# Fitting a minibinder to the active-site face of a glutaredoxin

This site poses a problem of mixed chemistry. Exposed hydrophobic and aromatic side chains lie beside acids, bases and open backbone groups. Covering nonpolar surface is generally favorable, but any polar group buried along with it loses its water and needs a new partner. The target is a glutaredoxin from Bacillota, and the binder is an 81-residue minibinder.

Target sequence: MKKITMFYLEECPFCQKAKKAMDELMTENKAYQSLDIEKIEESENVALAENYDYYAVPSLFIGKEKCFECTIQDDFDSIKANFKRVFDEALK

Starting binder sequence: GGGGVVRRGVPPELNARVNAFKEYSERMYDYLKSKGLLTEERAAEFEWFIRDLDDKYFKSDDKFDVYMENMEAVFRKILNQ

This is the structural model for those sequences.
């Protein structure tokens, strides 16, 4: 099981969608509830966030590998699908 | 309006590009909104992205180019609907 690092900003509307998507995923599949997900609020952790190669939130990493970085093109369904993909990768 | 954000440590030309893109995005956002082409949710998302540009310390032109292209692609999709 691999650790996931999620960067977010509390007031970001895409991060708010991601919170809902994660809740749905964990309700739909109990295995996701065992994942080690470190959620890092970027504005409170600037020095730490600067060590990762991303510009938009939410972003998901396994180690230093960027697995997903949200863009303005994403909606709830695409965010949920990408979070599921990363969750499945982390469970391997 | 004048007066762009200064992003310390960002090359002056790149900083100017980001400020110019923010102004362009604001005008495009105002236009799309005035034409009724944005839902309330989509408008809030654009406002977030445009405001968040002030805090984007791009390390290179290449990184900014990708960010800009993603935004422009969305603008084009909406205009072509």
């Amino acid at each position: 099981m691999k650790k996931i690092t999620m960067f977010y900003l509390e007031e970001c509307p895409f991060c708010q969608k991601a919170k809902k998507a994660m809740d749905e995923l964990m309700t739909e599949n109990k295995a996701y509830q065992s994942l080690d997900i470190e959620k890092i609020e970027e504005s409170e952790n600037v020095a730490l966030a600067e060590n990762y190669d991303y510009y938009a939130v939410p972003s998901l990493f396994i180690g230093k590998e960027k697995c997903f970085e949200c863009t303005i093109q994403d909606d709830f369904d695409s965010i949920k699908a990408n979070f599921k993909r990363v969750f499945d990768e982390a469970l391997k | 309006g004048g007066g762009g954000v200064v992003r310390r440590g960002v090359p002056p030309e790149l900083n100017a590009r980001v400020n110019a893109f923010k102004e362009y995005s604001e005008r495009m956002y105002d236009y799309l909104k005035s034409k009724g082409l944005l839902t309330e949710e989509r408008a809030a998302e654009f406002e977030w992205f445009i405001r968040d540009l002030d805090d984007k310390y791009f390390k290179s032109d290449d990184k900014f180019d990708v960010y800009m292209e993603n935004m422009e692609a969305v603008f084009r999709k909406i205009l072509n609907q």

All structures and outcomes here are computed predictions, and none comes from an assay.

The starting binder meets the target with helix 2, helix 3 and the loop between them. They face three main stretches of the target: Leu9 to Lys17, the region around Tyr55, and Thr71 to Gln73. Each design is made from, and compared with, the best sequence so far, which we call the parent sequence.

## The helices and loop facing the target

The first design combines R42P and K56R, and its predicted affinity sinks far below that of the parent sequence. In the parent, binder Arg42 in helix 2 rests against target Ile72 and hydrogen-bonds to its backbone, while binder Lys56 in the loop does the same with target Tyr55. The variant cannot be placed reliably on the target, so there are no new contacts to compare. Proline lacks a backbone NH and may distort helix 2, although the two mutations cannot be judged separately.

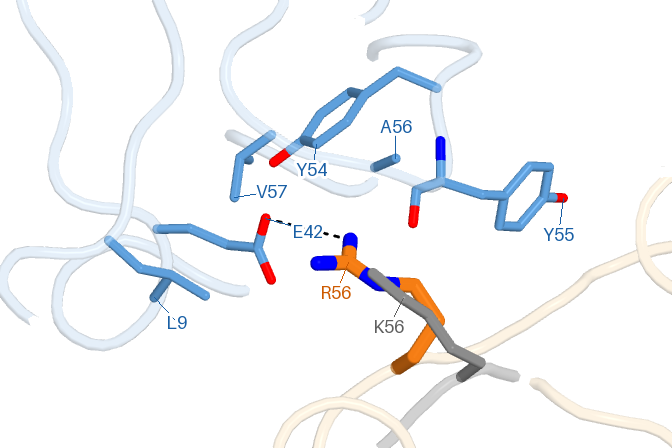
K56R is shown near target Glu42, Tyr54 and Tyr55, with the old side chain in gray, the new one in orange and target residues in blue. Here and below, any dashes link polar atoms that lie close in one sampled model; the text counts only contacts that most of the models share.

The N70Y and V74I design looks, in the prediction, like a much worse binder than the parent sequence. Both positions are in helix 3, where Asn70 only grazes target Thr71, Ile72 and Gln73, and Val74 sits against the latter two. Again no trustworthy bound arrangement emerges. Both mutations add bulk to the same face of the helix, so crowding by either or both is a reasonable guess.

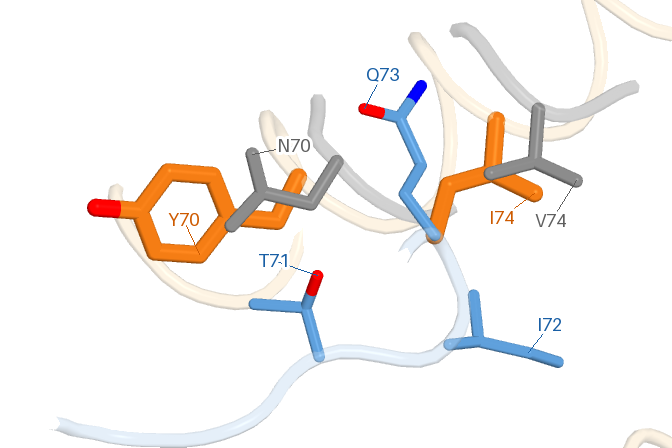
N70Y and V74I are shown with target Thr71, Ile72 and Gln73.

With A44S, computed binding strength seems about level with that of the parent sequence. Neither alanine nor serine at this helix 2 position keeps a lasting contact with the target, which probably explains why an added hydroxyl matters so little. The starting sequence remains the parent.

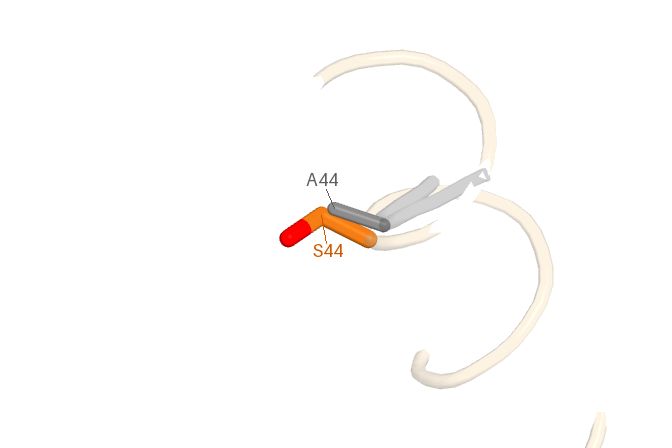
A44S is shown with no target residue close enough to be drawn.

## Helix 2 between target Tyr55 and Lys17

For D52R, the computed verdict is beneficial. Binder Asp52, in helix 2, only brushes target Leu9. Arginine forms a salt bridge with target Glu42, lies against target Tyr55 and makes hydrogen bonds with it that involve the backbone of each residue. Binder Lys56 also adjusts: it gains contact with target Tyr54 and trades its bond to the Tyr55 backbone for one made through its own backbone.

A long, positive side chain probably suits this spot because it can reach the target's carboxylate while its aliphatic stem covers nearby surface. D52R is carried forward.

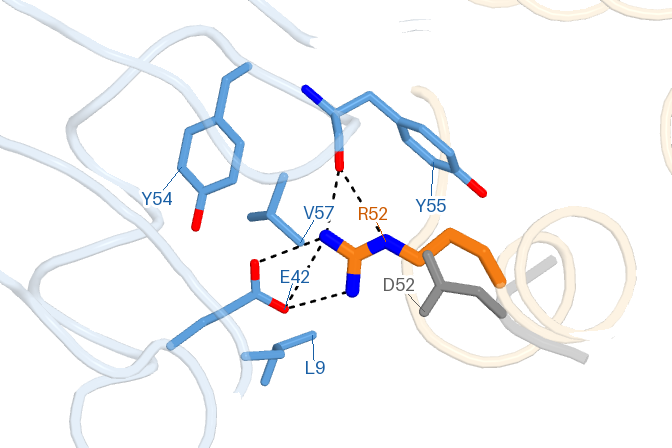
D52R is shown among target Leu9, Glu42, Tyr54 and Tyr55.

Pairing W48F with K56Y takes the expected affinity below that of the parent sequence. In helix 2, Phe48 keeps the tryptophan's contacts with target Leu9, Cys12 and Pro13 and adds Val57, while binder Phe49 gains target Tyr55 and Ala56. In the loop, Tyr56 still lies against target Tyr54 and Tyr55, but the backbones of binder residues 52 and 56 both lose their hydrogen bonds to Tyr55. Those losses may outweigh the extra packing, though this pair does not show which mutation is responsible.

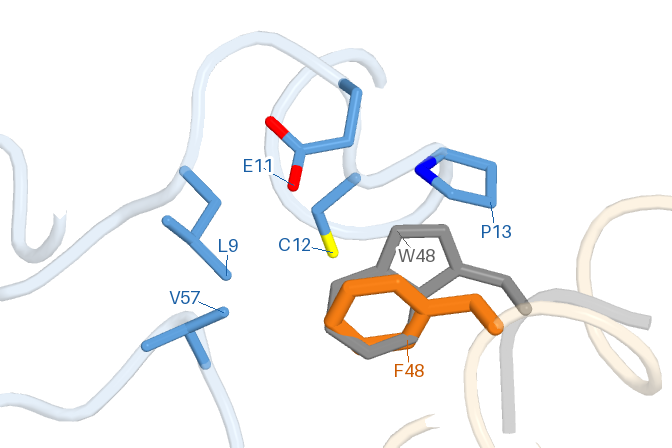
W48F is shown against target Leu9, Cys12, Pro13 and Val57.

The E41R design is modelled as a worse binder than the parent sequence. Binder Glu41, in helix 2, forms a salt bridge with target Lys17, whereas arginine finds no stable partner. The likely cost is the lost pairing of opposite charges.

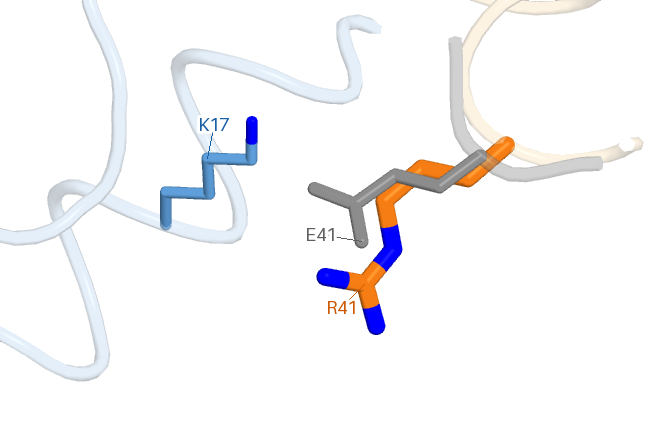
E41R is shown beside target Lys17.

## The nonpolar surfaces and their neighbors

Predicted binding strength for F46L is higher than for the parent sequence. Both phenylalanine and leucine at this helix 2 position pack against target Ile72, so the contacts do not explain the gain. The smaller side chain may simply fit more comfortably. F46L joins D52R in the parent sequence.

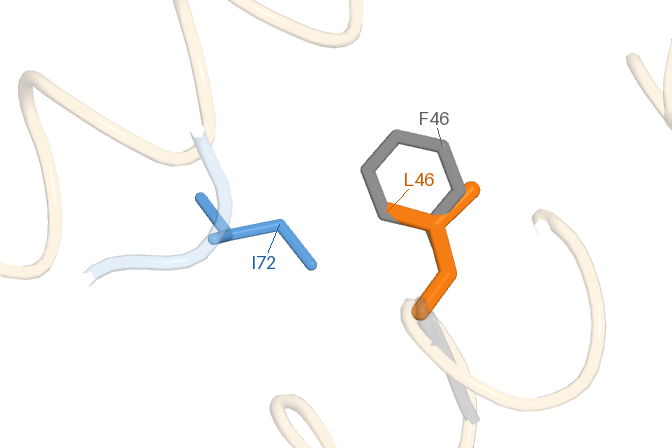
F46L is shown next to target Ile72.

R52W is predicted to be strongly detrimental. Tryptophan covers target Tyr55 and Ala56, but gives up the arginine's salt bridge to target Glu42 and its hydrogen bonds with Tyr55. Binder Lys56 takes over the pairing with Glu42, while losing its contact with target Tyr54 and its backbone bond to Tyr55. Aromatic packing appears to be a poor substitute for the polar network around the arginine.

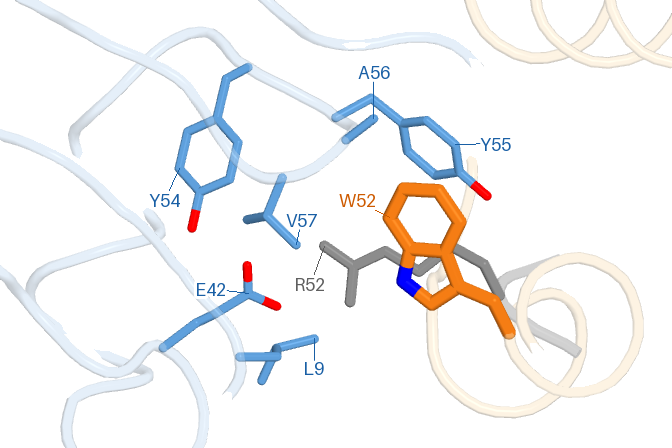
R52W is shown with target Glu42, Tyr54, Tyr55 and Ala56.

With W48I and L53W together in helix 2, modelled affinity falls far below that of the parent sequence. Binder Trp48 spreads over target Leu9, Glu11, Cys12, Pro13 and Phe14, while isoleucine hardly reaches Cys12 and Pro13. Binder Leu53 has only a glancing contact with target Tyr55, and Trp53 has no consistent contact at all. The backbone bonds from binder Arg52 and Lys56 to Tyr55 also disappear. Losing a broad ring at position 48 is a plausible cause, but L53W may contribute.

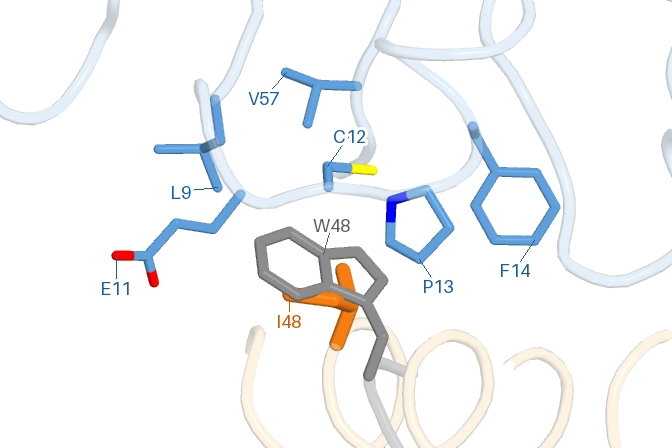
W48I is shown facing target Leu9, Glu11, Cys12, Pro13 and Phe14.

The M71Y design looks like a far weaker predicted binder than the parent sequence. Binder Met71, in helix 3, packs against target Ile72, and tyrosine scarcely meets it despite being larger. A flexible methionine can probably mold itself around the branched isoleucine in a way that a rigid ring cannot.

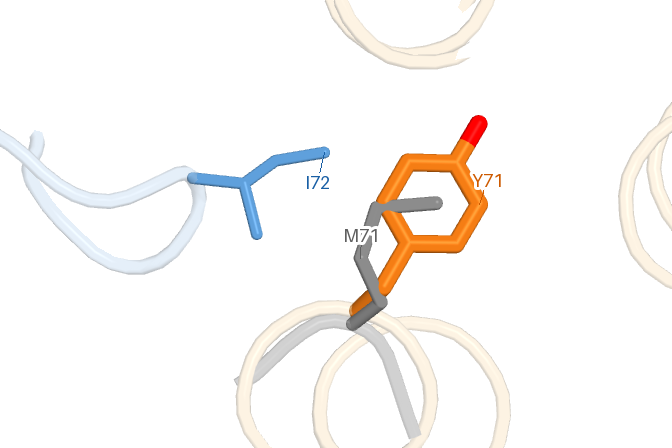
M71Y is shown beside target Ile72.

For F49L, computed binding strength is much lower than for the parent sequence. Binder Phe49, in helix 2, touches target Phe14, Ala56, Thr71 and Ile72, linking all three stretches of the site. Leucine retains only Phe14 and Ile72. Binder Arg52 also loses its packing and hydrogen bonds with target Tyr55.

New contacts, from binder Glu41 to target Lys17 and from binder Lys56 to the Tyr55 backbone, evidently do not compensate. The same substitution that helps at position 46 hurts here, probably because this position needs the ring's full reach.

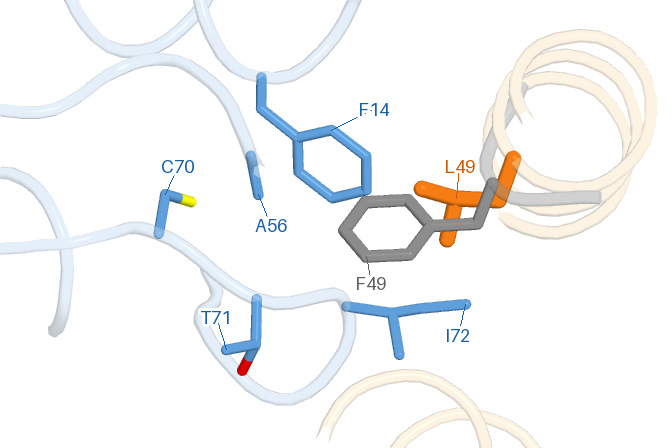
F49L is shown among target Phe14, Ala56, Thr71 and Ile72.

## The charged start of helix 2

The prediction for E45I is a large loss against the parent sequence. Binder Glu45 does two jobs, lying against target Pro13 and Phe14 and forming a salt bridge with target Lys17. Isoleucine touches target Phe14 and Ile72, but loses Pro13 and cannot pair with the lysine.

The changes spread along the binder. Arg42 loses its hydrogen bond to target Ile72, Trp48 leaves target Phe14, and Arg52 loses the bond from its backbone to target Tyr55, although binder Lys59 and Lys63 gain contacts with that tyrosine. Glutamate's combination of a slim stem and a negative tip seems hard to replace.

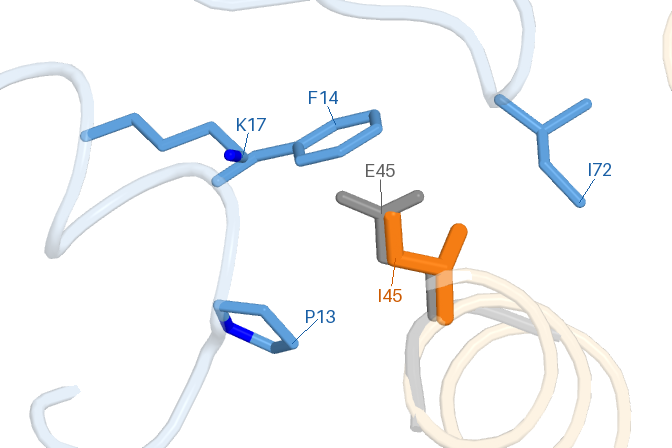
E45I is shown with target Pro13, Phe14, Lys17 and Ile72.

With R42W, expected affinity stays roughly level with that of the parent sequence. Binder Arg42 hydrogen-bonds to the backbone of target Ile72, whereas tryptophan makes no persistent contact. The bond from binder Lys77 to target Gln73 goes too. Both bonds appear dispensable here, perhaps because water replaces them at little cost. The parent keeps arginine.

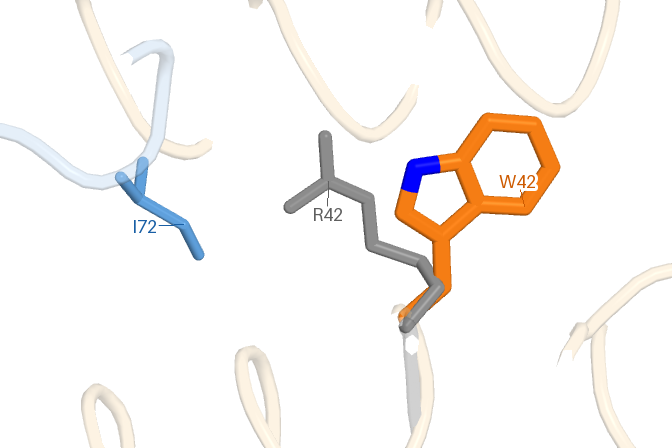
R42W is shown near target Ile72.

The E41K design comes out as a poorer predicted binder than the parent sequence. The salt bridge from binder Glu41 to target Lys17 gives way to two positive charges close together, and binder Lys56 loses its backbone bond to target Tyr55. Together with E41R, this suggests that the position favors an acid over a base.

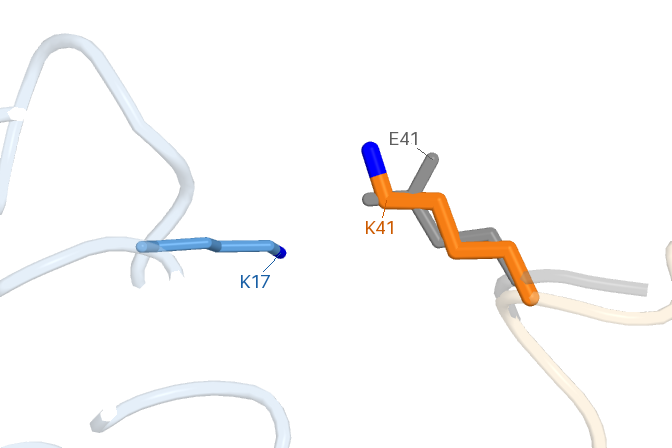
E41K is shown next to target Lys17.

For E45Y combined with L53I, modelled binding strength is far lower than for the parent sequence. In the parent, binder Glu45 engages target Pro13, Phe14 and Lys17, while binder Leu53 only skims target Tyr55. The variant yields no dependable complex to inspect. Removing the glutamate is the natural suspect given E45I, but a role for L53I cannot be excluded.

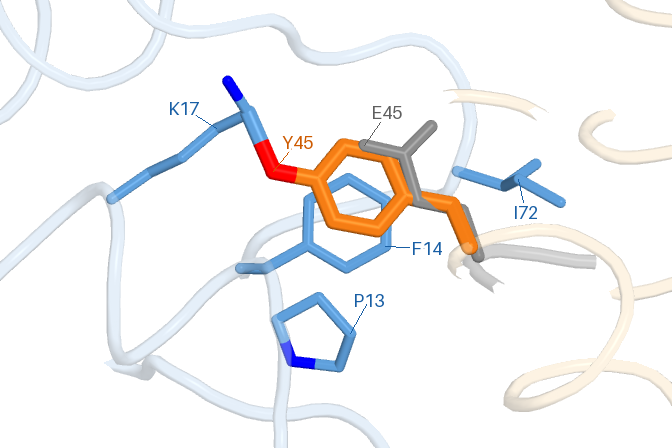
E45Y is shown near target Pro13, Phe14, Lys17 and Ile72.

## Helix 3 beside target Gln73

For N70L, the computed verdict is strongly detrimental. In the current parent sequence, binder Asn70 rests on target Thr71 and hydrogen-bonds to target Gln73. Leucine packs against both and bonds to Gln73 through its backbone. Binder Lys77 loses its bond to Gln73, while binder Leu53 gains a backbone bond to target Tyr55.

These contacts do not readily explain so large a drop, especially as R42W loses the Lys77 bond without evident harm. One possibility is that the target's glutamine needs a compact polar side chain opposite it.

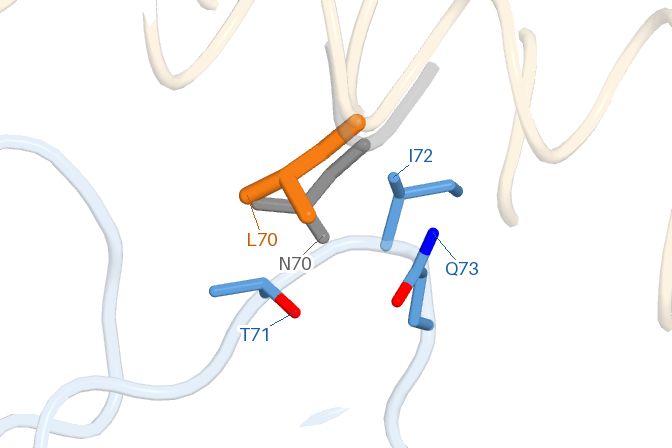
N70L is shown with target Thr71, Ile72 and Gln73.

A73T leaves predicted affinity about level with that of the parent sequence. Binder Ala73 just reaches target Gln73, and threonine makes fuller contact with it. Extra packing against a flexible polar side chain may be worth little, and the mutation is not kept.

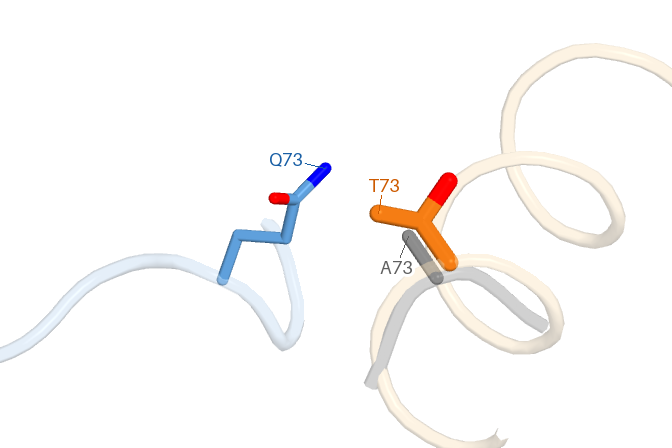
A73T is shown beside target Gln73.

## The loop and the adjoining turns of helix 2

The K56F design looks, as modelled, like a worse binder than the parent sequence. Phenylalanine preserves the lysine's packing against target Tyr54 and Tyr55, but not its backbone hydrogen bond to Tyr55. Binder Arg52 loses both its packing on that tyrosine and the bond from its own backbone, while binder Lys63 gains contact with it. The earlier design containing K56Y loses the same backbone bonds, which suggests that a ring at position 56 shifts the loop away from a good bonding geometry.

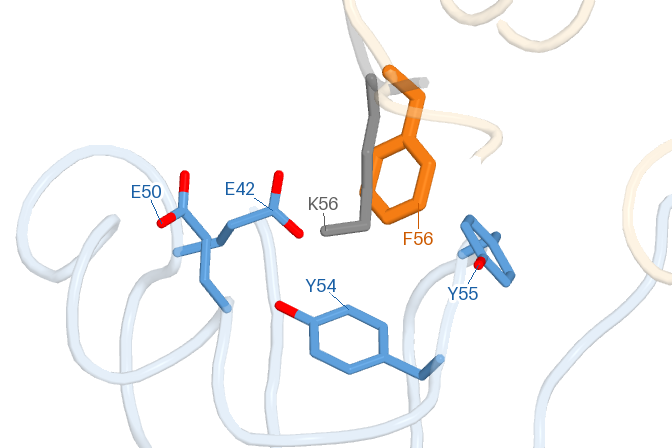
K56F is shown among target Glu42, Glu50, Tyr54 and Tyr55.

With W48F and Y57P together, computed binding strength is higher than for the parent sequence. Binder Phe48 keeps target Leu9, Glu11, Cys12 and Pro13, and exchanges Phe14 for Val57. In the binder loop, Pro57 has only marginal contact with target Tyr55, as does the tyrosine it replaces. Binder Lys56 loses contact with target Tyr54, but the backbone bonds to Tyr55 survive, unlike in the W48F and K56Y design.

The smaller ring may fit well, and proline may stiffen the loop in a useful shape. Neither mutation is tested alone, so the gain belongs to the pair, and both are carried forward.

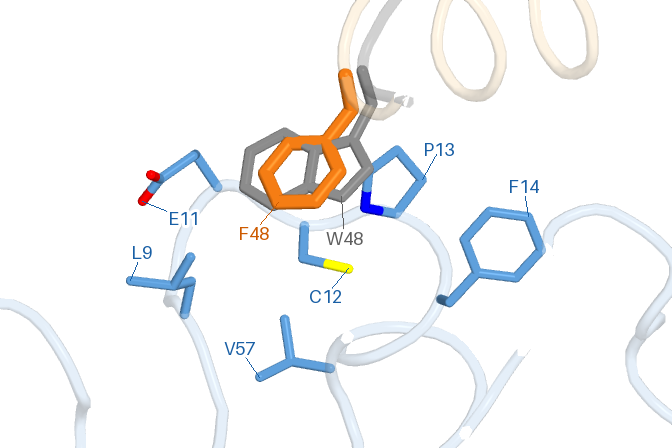
W48F is shown with target Leu9, Glu11, Cys12, Pro13, Phe14 and Val57.

## The interface as a whole

The best design carries F46L, W48F, D52R and Y57P, and is predicted to bind far better than the starting sequence.

Final binder sequence: GGGGVVRRGVPPELNARVNAFKEYSERMYDYLKSKGLLTEERAAELEFFIRRLDDKPFKSDDKFDVYMENMEAVFRKILNQ

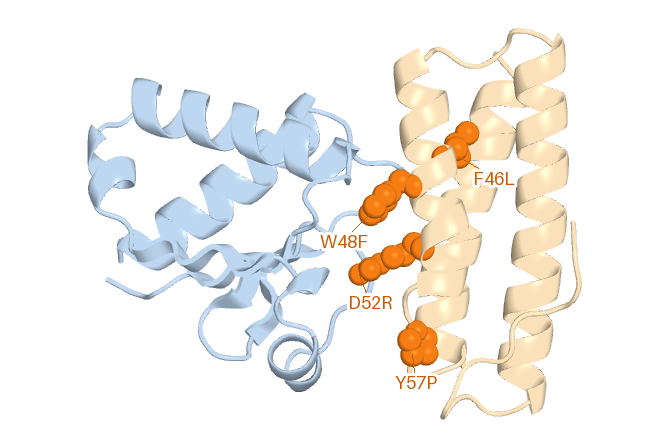
The final complex is shown with the target in pale blue, the binder in pale orange and the side chains that differ from the start as orange spheres.

The predictions favor a nonpolar center with closely matched shapes. Binder position 48 suits an aromatic ring over target Leu9, Cys12 and Pro13, and position 49 suits a phenylalanine spanning target Phe14, Ala56, Thr71 and Ile72. Around Ile72, the favored binder residues are nonaromatic: Leu46, Met71 and Val74.

Around that center, they favor specific polar partners. Glutamates at binder positions 41 and 45 meet target Lys17, and asparagine at 70 meets target Gln73. Binder Arg52 pairs with target Glu42 and, along with binder Lys56, hydrogen-bonds to target Tyr55. Binder positions 42, 44 and 73 tolerate the single mutations tried.

The predictions argue against a positive charge at binder position 41, against hydrophobic replacements at 45, 52 and 70, against shrinking Phe49, and against rings at 56 or 71. Proline within helix 2 is also suspect, although it appears only in a paired design. On this surface, added packing is generally a poor trade for an established salt bridge or for the backbone hydrogen bonds to target Tyr55.